The target is bL21, a protein of the large ribosomal subunit, from a Candidatus Saccharibacteria bacterium. Its site is built mostly from strands and loops, with greasy side chains bordered by polar and charged ones.

Target sequence: MKKAVIVSGGVQHLVAEGDVIEVNFVGDKKTIDFTPIMIVDGKESVLESKKLEAVRVSAKVLEQLQGDKVVALRYKAKKRVHTKRGHRQKLTKLQVTSIK

Starting binder, a 92-residue minibinder: HHSEEESEEDKRIRKTIKVLKKIVERMMTIVDNDELSKKQIRQQLRKVRRLKRIVRRLLRKVDKDNKELVRALKKLIEVLKLIRRMLKKKMQ

Co-folded model of the target and the binder:
Amino acid sequence: MKKAVIVSGGVQHLVAEGDVIEVNFVGDKKTIDFTPIMIVDGKESVLESKKLEAVRVSAKVLEQLQGDKVVALRYKAKKRVHTKRGHRQKLTKLQVTSIK
Amino acid sequence: HHSEEESEEDKRIRKTIKVLKKIVERMMTIVDNDELSKKQIRQQLRKVRRLKRIVRRLLRKVDKDNKELVRALKKLIEVLKLIRRMLKKKMQ
């Protein structure tokens, strides 16, 4: 029903109360609050910052995860440097507890 | 002595931001609620691309010290990125 857009680790998520999402590692916290950039409520979506100042998206940390390997490419000015790096991305599994 | 008043260019950008916010709000409502045909999804993806170009152009023109407008333009980009992902997921 009521949904919110949050940004965590540069990634945007559309979430509703009860949703479980995976975000980039957020440290050793048990709970997290977000200030949403948008509220989506059925027939209406709100991007106006003054209406959103008091709104909070609360989530609890369910677990810390290791994700799939991430391959990163680096470029130099005149020449591509192809360096394959295997690295497991740290992720945090969250459950949205409220949007108020 | 810098003027505390907003430039004429920033005044025009502010008005454009108000229009863009309404467009993006309507797009999000449609994408979140409506069943769209593949043709309609492709049309919305083209609109997202056009809107992102417009917002990026405004970011280049806006007075970087006008933090309110910079933040508003950046929020528009973030929501457009999300709308694009939602549309691409519907295409699957």

The binder's helices 1 and 3 face hydrophobic target residues V5, L14, I37, M38, V40 and L47, with target K3, Q12, S45 and E48 nearby. Residues not marked as the target's belong to the binder. Every structure and outcome here is computed, and none is measured. Each mutant is built on, and compared with, the best design so far, called the template.

Is D32S+V79A+R85K a gain, a loss or neutral for binding?

Prediction: Neutral, so the template stays. S32 gives up the salt bridge to target K3, A79 only grazes target I37 and M38, and K85 bonds to the backbone of target Q12 but no longer its side chain. E78 newly meets target V7, which may compensate.

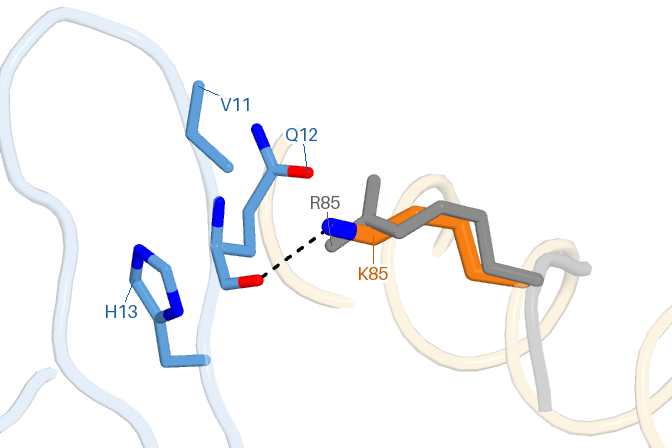
R85K beside target V11, Q12 and H13, with the old side chain gray, the new one orange and target residues blue. In every panel, a dashed line is a polar contact in that particular model; the description keeps to bonds found in a majority of the models.

Will E25Y+M86F let the binder engage the target more strongly?

Prediction: No, less strongly. In helix 1, E25 lies against target M38, S45 and L47, whereas Y25 shifts toward target K43 and E44. M28 also loses target V40. Since F86 retains methionine's contact with target L14, the displaced tyrosine seems the likelier cause.

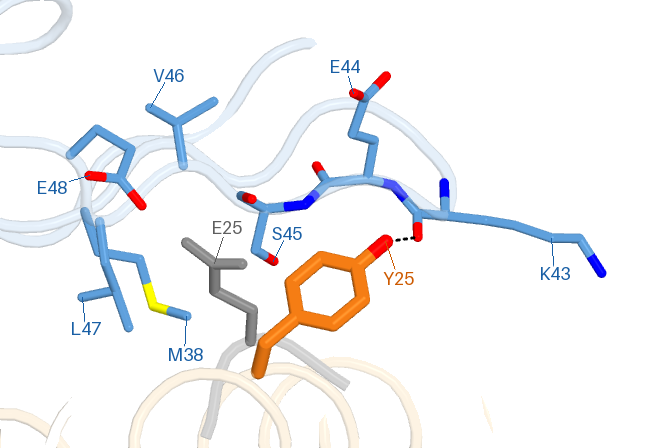
E25Y with target M38 and K43 through E48.

Does E25D+D32Y bind better or worse than the template?

Prediction: Far worse. The shorter D25 holds target S45 but no longer reaches target M38 or L47. Y32 trades the salt bridge with target K3 for a hydrogen bond and touches target L14. Lost reach at 25 may matter, though neither change is tested alone.

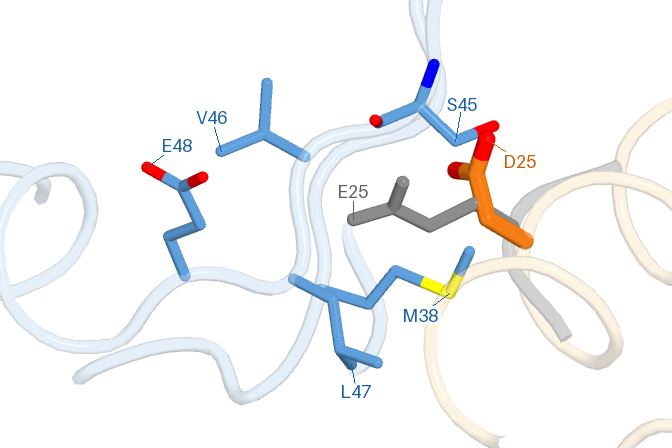
E25D with target M38 and S45 through E48.

Which word fits the binding of D32W+K75V, stronger or weaker?

Prediction: Weaker. W32 spreads over target K3, L14 and V40 without a salt bridge, and V75 in helix 3 settles on target I37. Meanwhile E25 loses target M38, suggesting that the large ring may disturb how helix 1 sits.

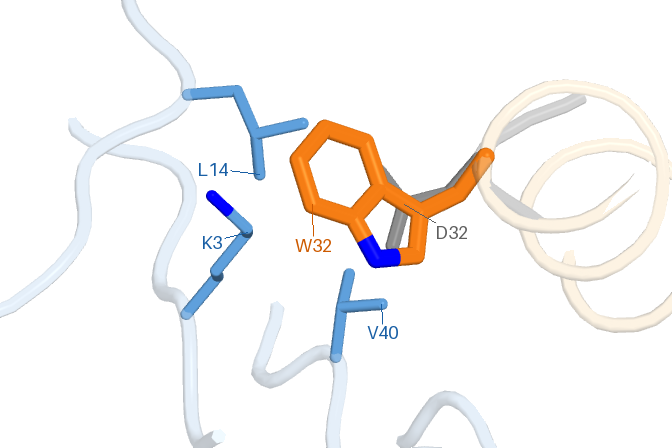
D32W with target K3, L14 and V40.

What does V79F+R85Q do to target engagement?

Prediction: Probably much weaker engagement, with no reliable placement on the target. In the template, V79 nestles against target I37 and M38 while R85 hydrogen-bonds to target Q12. A phenyl ring may be too large for valine's space.

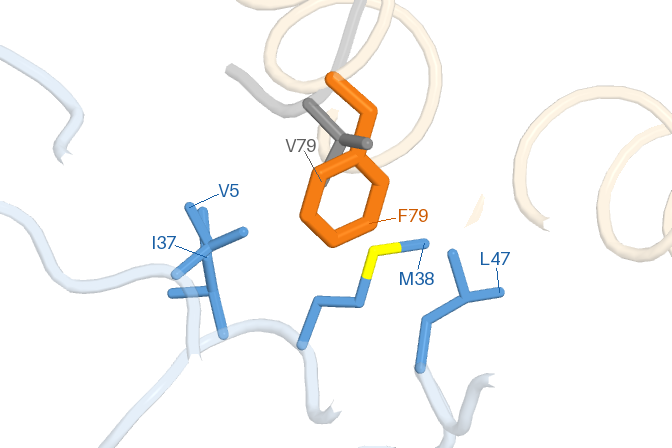
V79F with target V5, I37, M38 and L47.

Would you label V79D+K81S a gain, a loss or neutral?

Prediction: A large loss, and the binding geometry is uncertain. Aspartate would put a charge against hydrophobic target I37 and M38, which is usually costly. Serine also removes the long chain that K81 rests on target Q12.

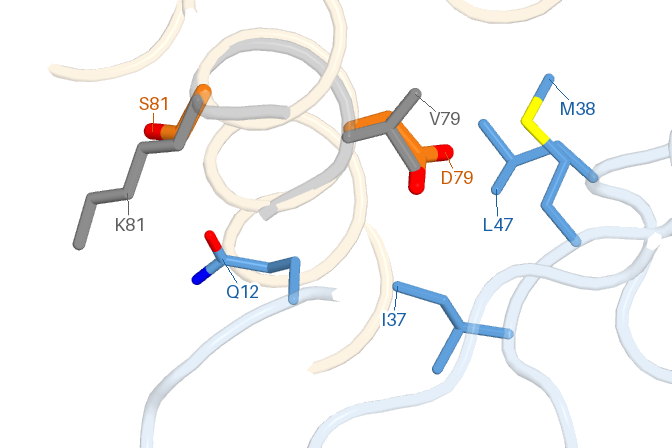
V79D+K81S laid onto the template's pose, with target Q12, I37, M38 and L47.

Will I30K+E78N give the binder a stronger hold?

Prediction: Yes, stronger, and this mutant becomes the template. N78 keeps glutamate's hydrogen bond to target Q12 and also lies snugly against it, while K75 gains a bond to target S49. The short, neutral amide plausibly fits better. Position 30 has no lasting target contact either way, but an indirect contribution remains possible.

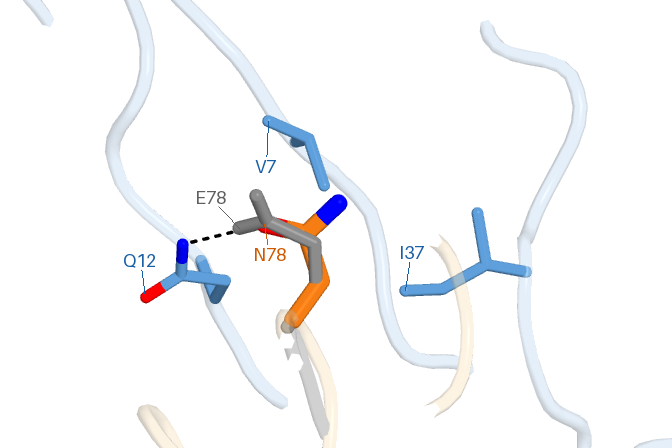
E78N with target V7, Q12 and I37.

Is L76M+V79L a better or a worse binder?

Prediction: Worse; binding drops. M76 loses leucine's contact with target L47, while L79 adds target V5 and L47. Across in helix 1, E25 loses its bond to the backbone of target L47, and M28 and T29 shed contacts. Extra bulk at 79 may help helix 3 reach the target at the expense of helix 1.

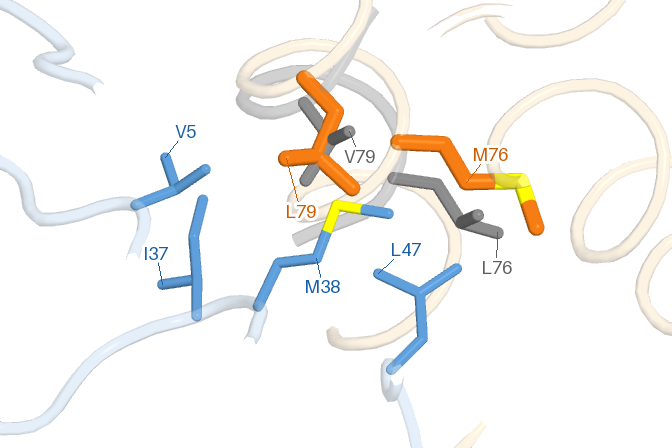
L76M+V79L with target V5, I37, M38 and L47.

Stronger or weaker: which describes V24L+L76D+R85Y?

Prediction: Neither; about equal, and the template stays. D76 nearly lets go of target L47, and Y85 abandons arginine's bonds to target Q12. The longer L24 now leans on target L47, as does K75, perhaps offsetting those losses.

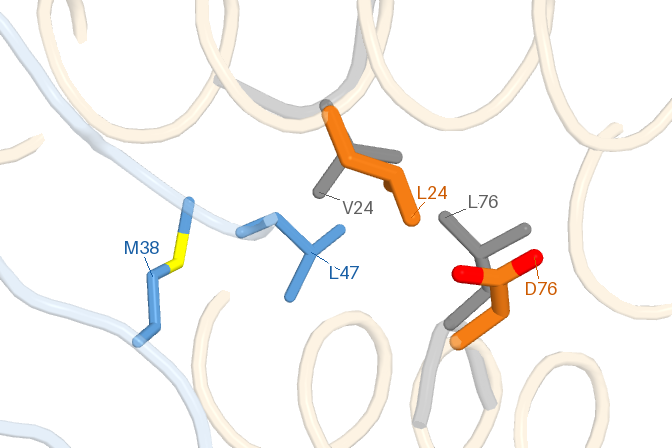
V24L+L76D with target M38 and L47.

What consequence does K21M+L76W have for engagement?

Prediction: Probably much weaker engagement. M21 still touches target L47 but cannot form lysine's salt bridge with target E48. W76 meets target L47 as leucine does. The missing charge or the added bulk could be responsible.

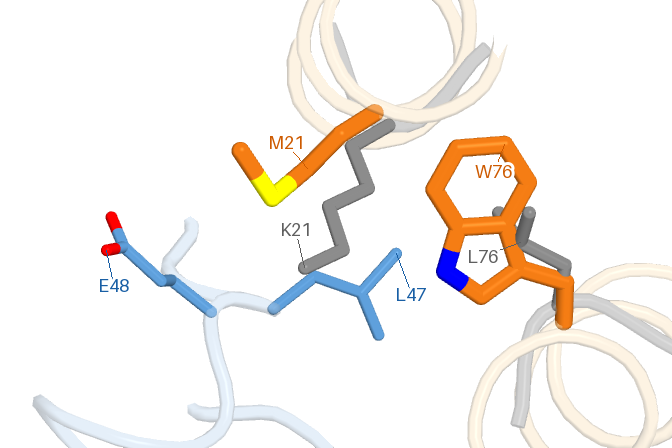
K21M+L76W with target L47 and E48.

Does M28R+T29V+R85Q count as a gain, a loss or neutral?

Prediction: A large loss, leaving no dependable model of the complex. The template's M28 covers target M38, V40 and S45, a mostly greasy patch that seems ill suited to arginine. V29 also removes the hydroxyl that bonds to target S45, and Q85 replaces a partner of target Q12.

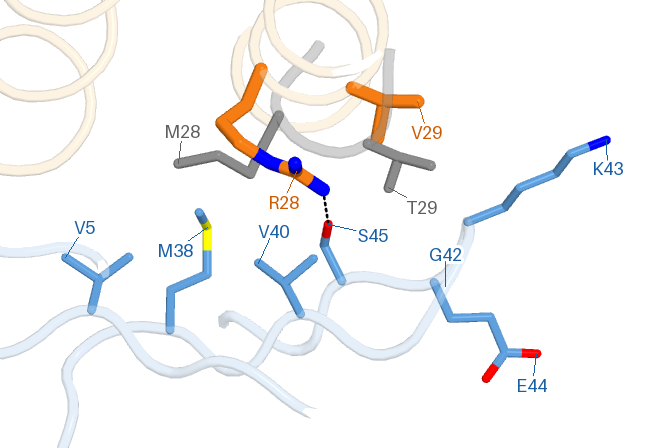
M28R+T29V with target V5, M38, V40 and G42 through S45.

Will E25K+T29V+K74I make the binder engage more strongly?

Prediction: Yes, more strongly, and all three changes enter the template. K25 stretches across target M38, S45 and L47 and takes over from K21 the salt bridge to target E48, so it appears to offer both reach and a complementary charge. V29 keeps target K43 without threonine's bonds to target S45. Position 74 stays off the interface, while K75 gains bonds to the backbone of target I37 and L47.

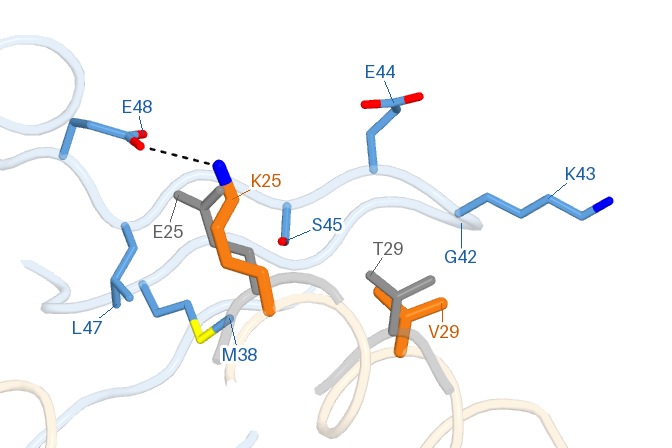
E25K+T29V with target M38, G42 through S45, L47 and E48.

Does V29T+K75W+N78Q bind better or worse than this template?

Prediction: Far worse. T29 slips off target K43, W75 drops lysine's bonds to target L47 and S49, and Q78 loses the bond to target Q12. K25 also parts from target E48, and N33 from target G42, so the disturbance seems to span both helices.

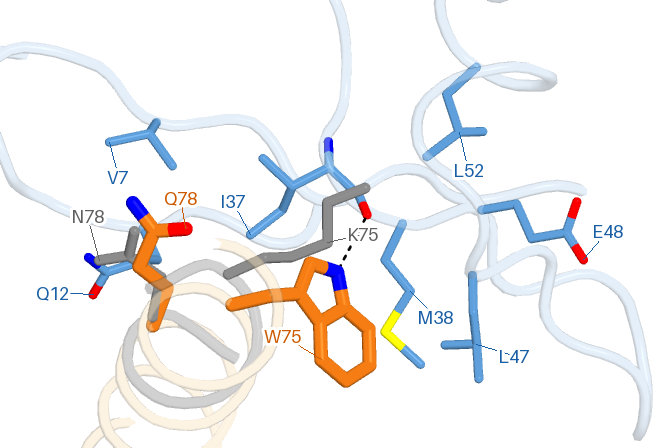
K75W+N78Q with target V7, Q12, I37, M38, L47, E48 and L52.

Which word suits K25R+L76N+R85F, stronger or weaker?

Prediction: Much weaker. Although still positive, R25 bonds to target S45 instead of pairing with target E48. F85 leaves target Q12, and N76, like leucine, only brushes target L47. Since Y85 is tolerated in an earlier mutant, the lost salt bridge is a reasonable suspect.

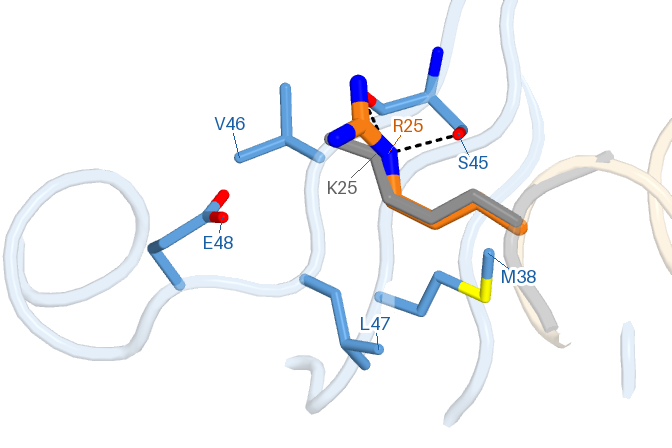
K25R with target M38 and S45 through E48.

How does T16K+K75R+N78Q affect target engagement?

Prediction: Probably no change, and the template stands. R75 keeps the backbone bond to target I37 but releases target L47. Q78 rests on target Q12 and I37 without a hydrogen bond, and position 16 remains out of contact. Q78 is thus tolerable, which casts suspicion on W75 or T29 in the earlier mutant containing it.

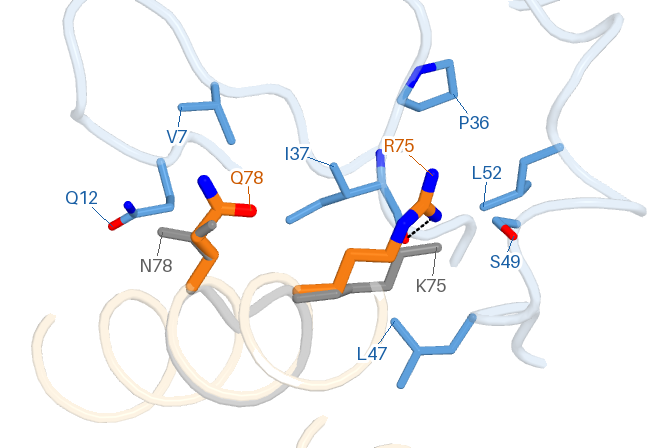
K75R+N78Q with target V7, Q12, P36, I37, L47, S49 and L52.

Gain, loss or neutral: which label fits M28K+V29E+N78S?

Prediction: A large loss, with no trustworthy docked position. Lysine, like arginine before it, would bring charge to where M28 meets target M38 and V40. Yet V29's contact with target K43 and N78's bond to target Q12 are also at stake, so the blame is uncertain.

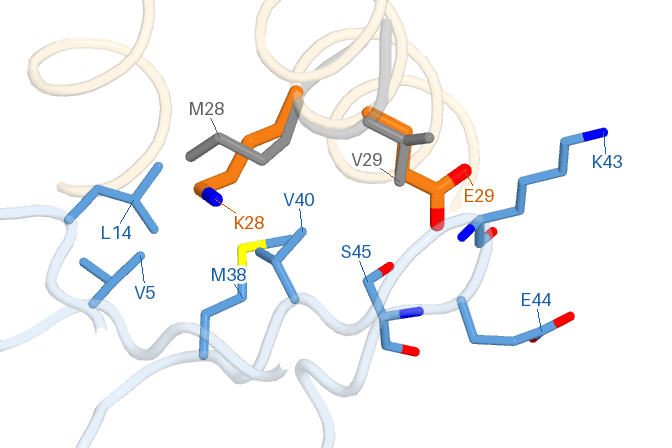
M28K+V29E laid onto the template's pose, with target V5, L14, M38, V40 and K43 through S45.

Will D32V+K75D strengthen the binder's grip?

Prediction: Yes, and this is the new template. V32 exchanges the salt bridge with target K3 for nonpolar contact with target K3 and V40. D75 touches only target I37, surrendering lysine's hydrogen bonds. Elsewhere V24 meets target L47, N78 meets target V7, and E35 forms a salt bridge with target K43. Smaller side chains may let the binder settle more favorably.

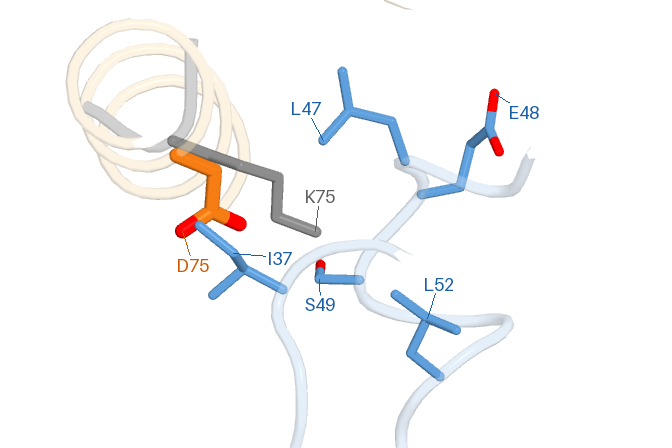
K75D with target I37, L47, E48, S49 and L52.

Is binding better or worse with R71G+L76I+I83L?

Prediction: Neither, it's about the same, so the changes are dropped. G71 loses arginine's contact with target S49, I76 loses a faint touch on target L47, and position 83 stays clear of the target. K21 gains a bond to the backbone of target L47. The lost contacts appear peripheral.

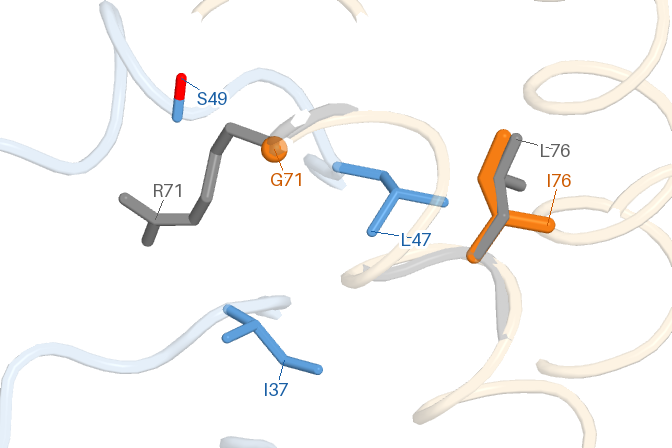
R71G+L76I with target I37, L47 and S49.

Would you pick stronger or weaker for V32I+E35R?

Prediction: Neither; about equal, and the template is kept. I32 adds target L14 to valine's contacts, while R35, in a loop, forfeits the salt bridge to target K43. The effects may cancel, or both may be small.

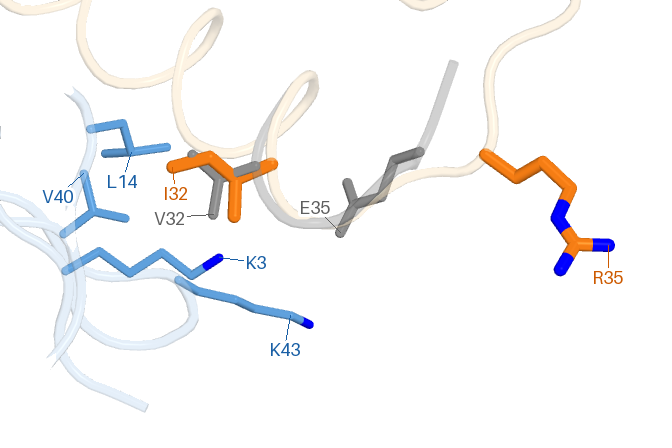
V32I+E35R with target K3, L14, V40 and K43.

The best design overall carries E25K+T29V+I30K+D32V+K74I+K75D+E78N. It has a confidently modelled interface and is predicted to bind far better than the start.

Final binder: HHSEEESEEDKRIRKTIKVLKKIVKRMMVKVVNDELSKKQIRQQLRKVRRLKRIVRRLLRKVDKDNKELVRALIDLINVLKLIRRMLKKKMQ

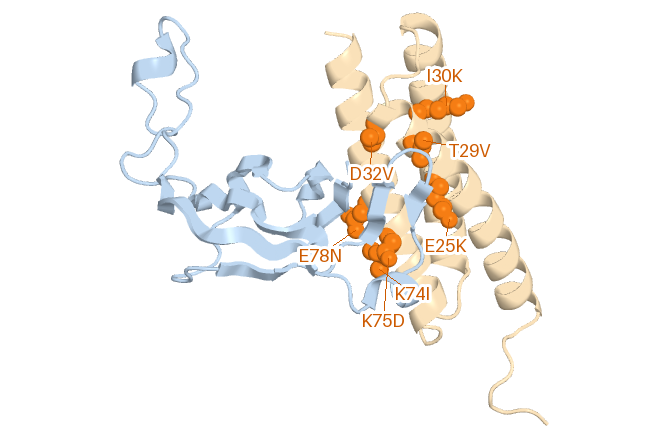
The final complex, with the target pale blue, the binder pale orange and side chains that differ from the start as orange spheres.

The predictions favor a binder that covers this target's hydrophobic strands with modestly sized nonpolar side chains: M28 on target M38, V79 on target I37 and M38, L82 on target V5 and L14, and M86 on target L14. In helix 1, they favor valine at 29 beside target K43, valine or isoleucine at 32 near target V40, and lysine at 25, spanning target M38 and L47 and pairing with target E48. K21 and V24 also cover target L47. In helix 3, N78 and R85 supply hydrogen bonds to target Q12, though both have tolerated substitutes, and a short aspartate suits 75.

Because the changes come in groups, individual preferences remain inferences. With that caution, the predictions argue against charge at 28 or 79, anything larger than valine at 79, aromatic rings at 25 or 32, aspartate or arginine at 25, and tryptophan at 75 or 76. They favor side chains that let both helices sit well together over those that merely touch more of the target.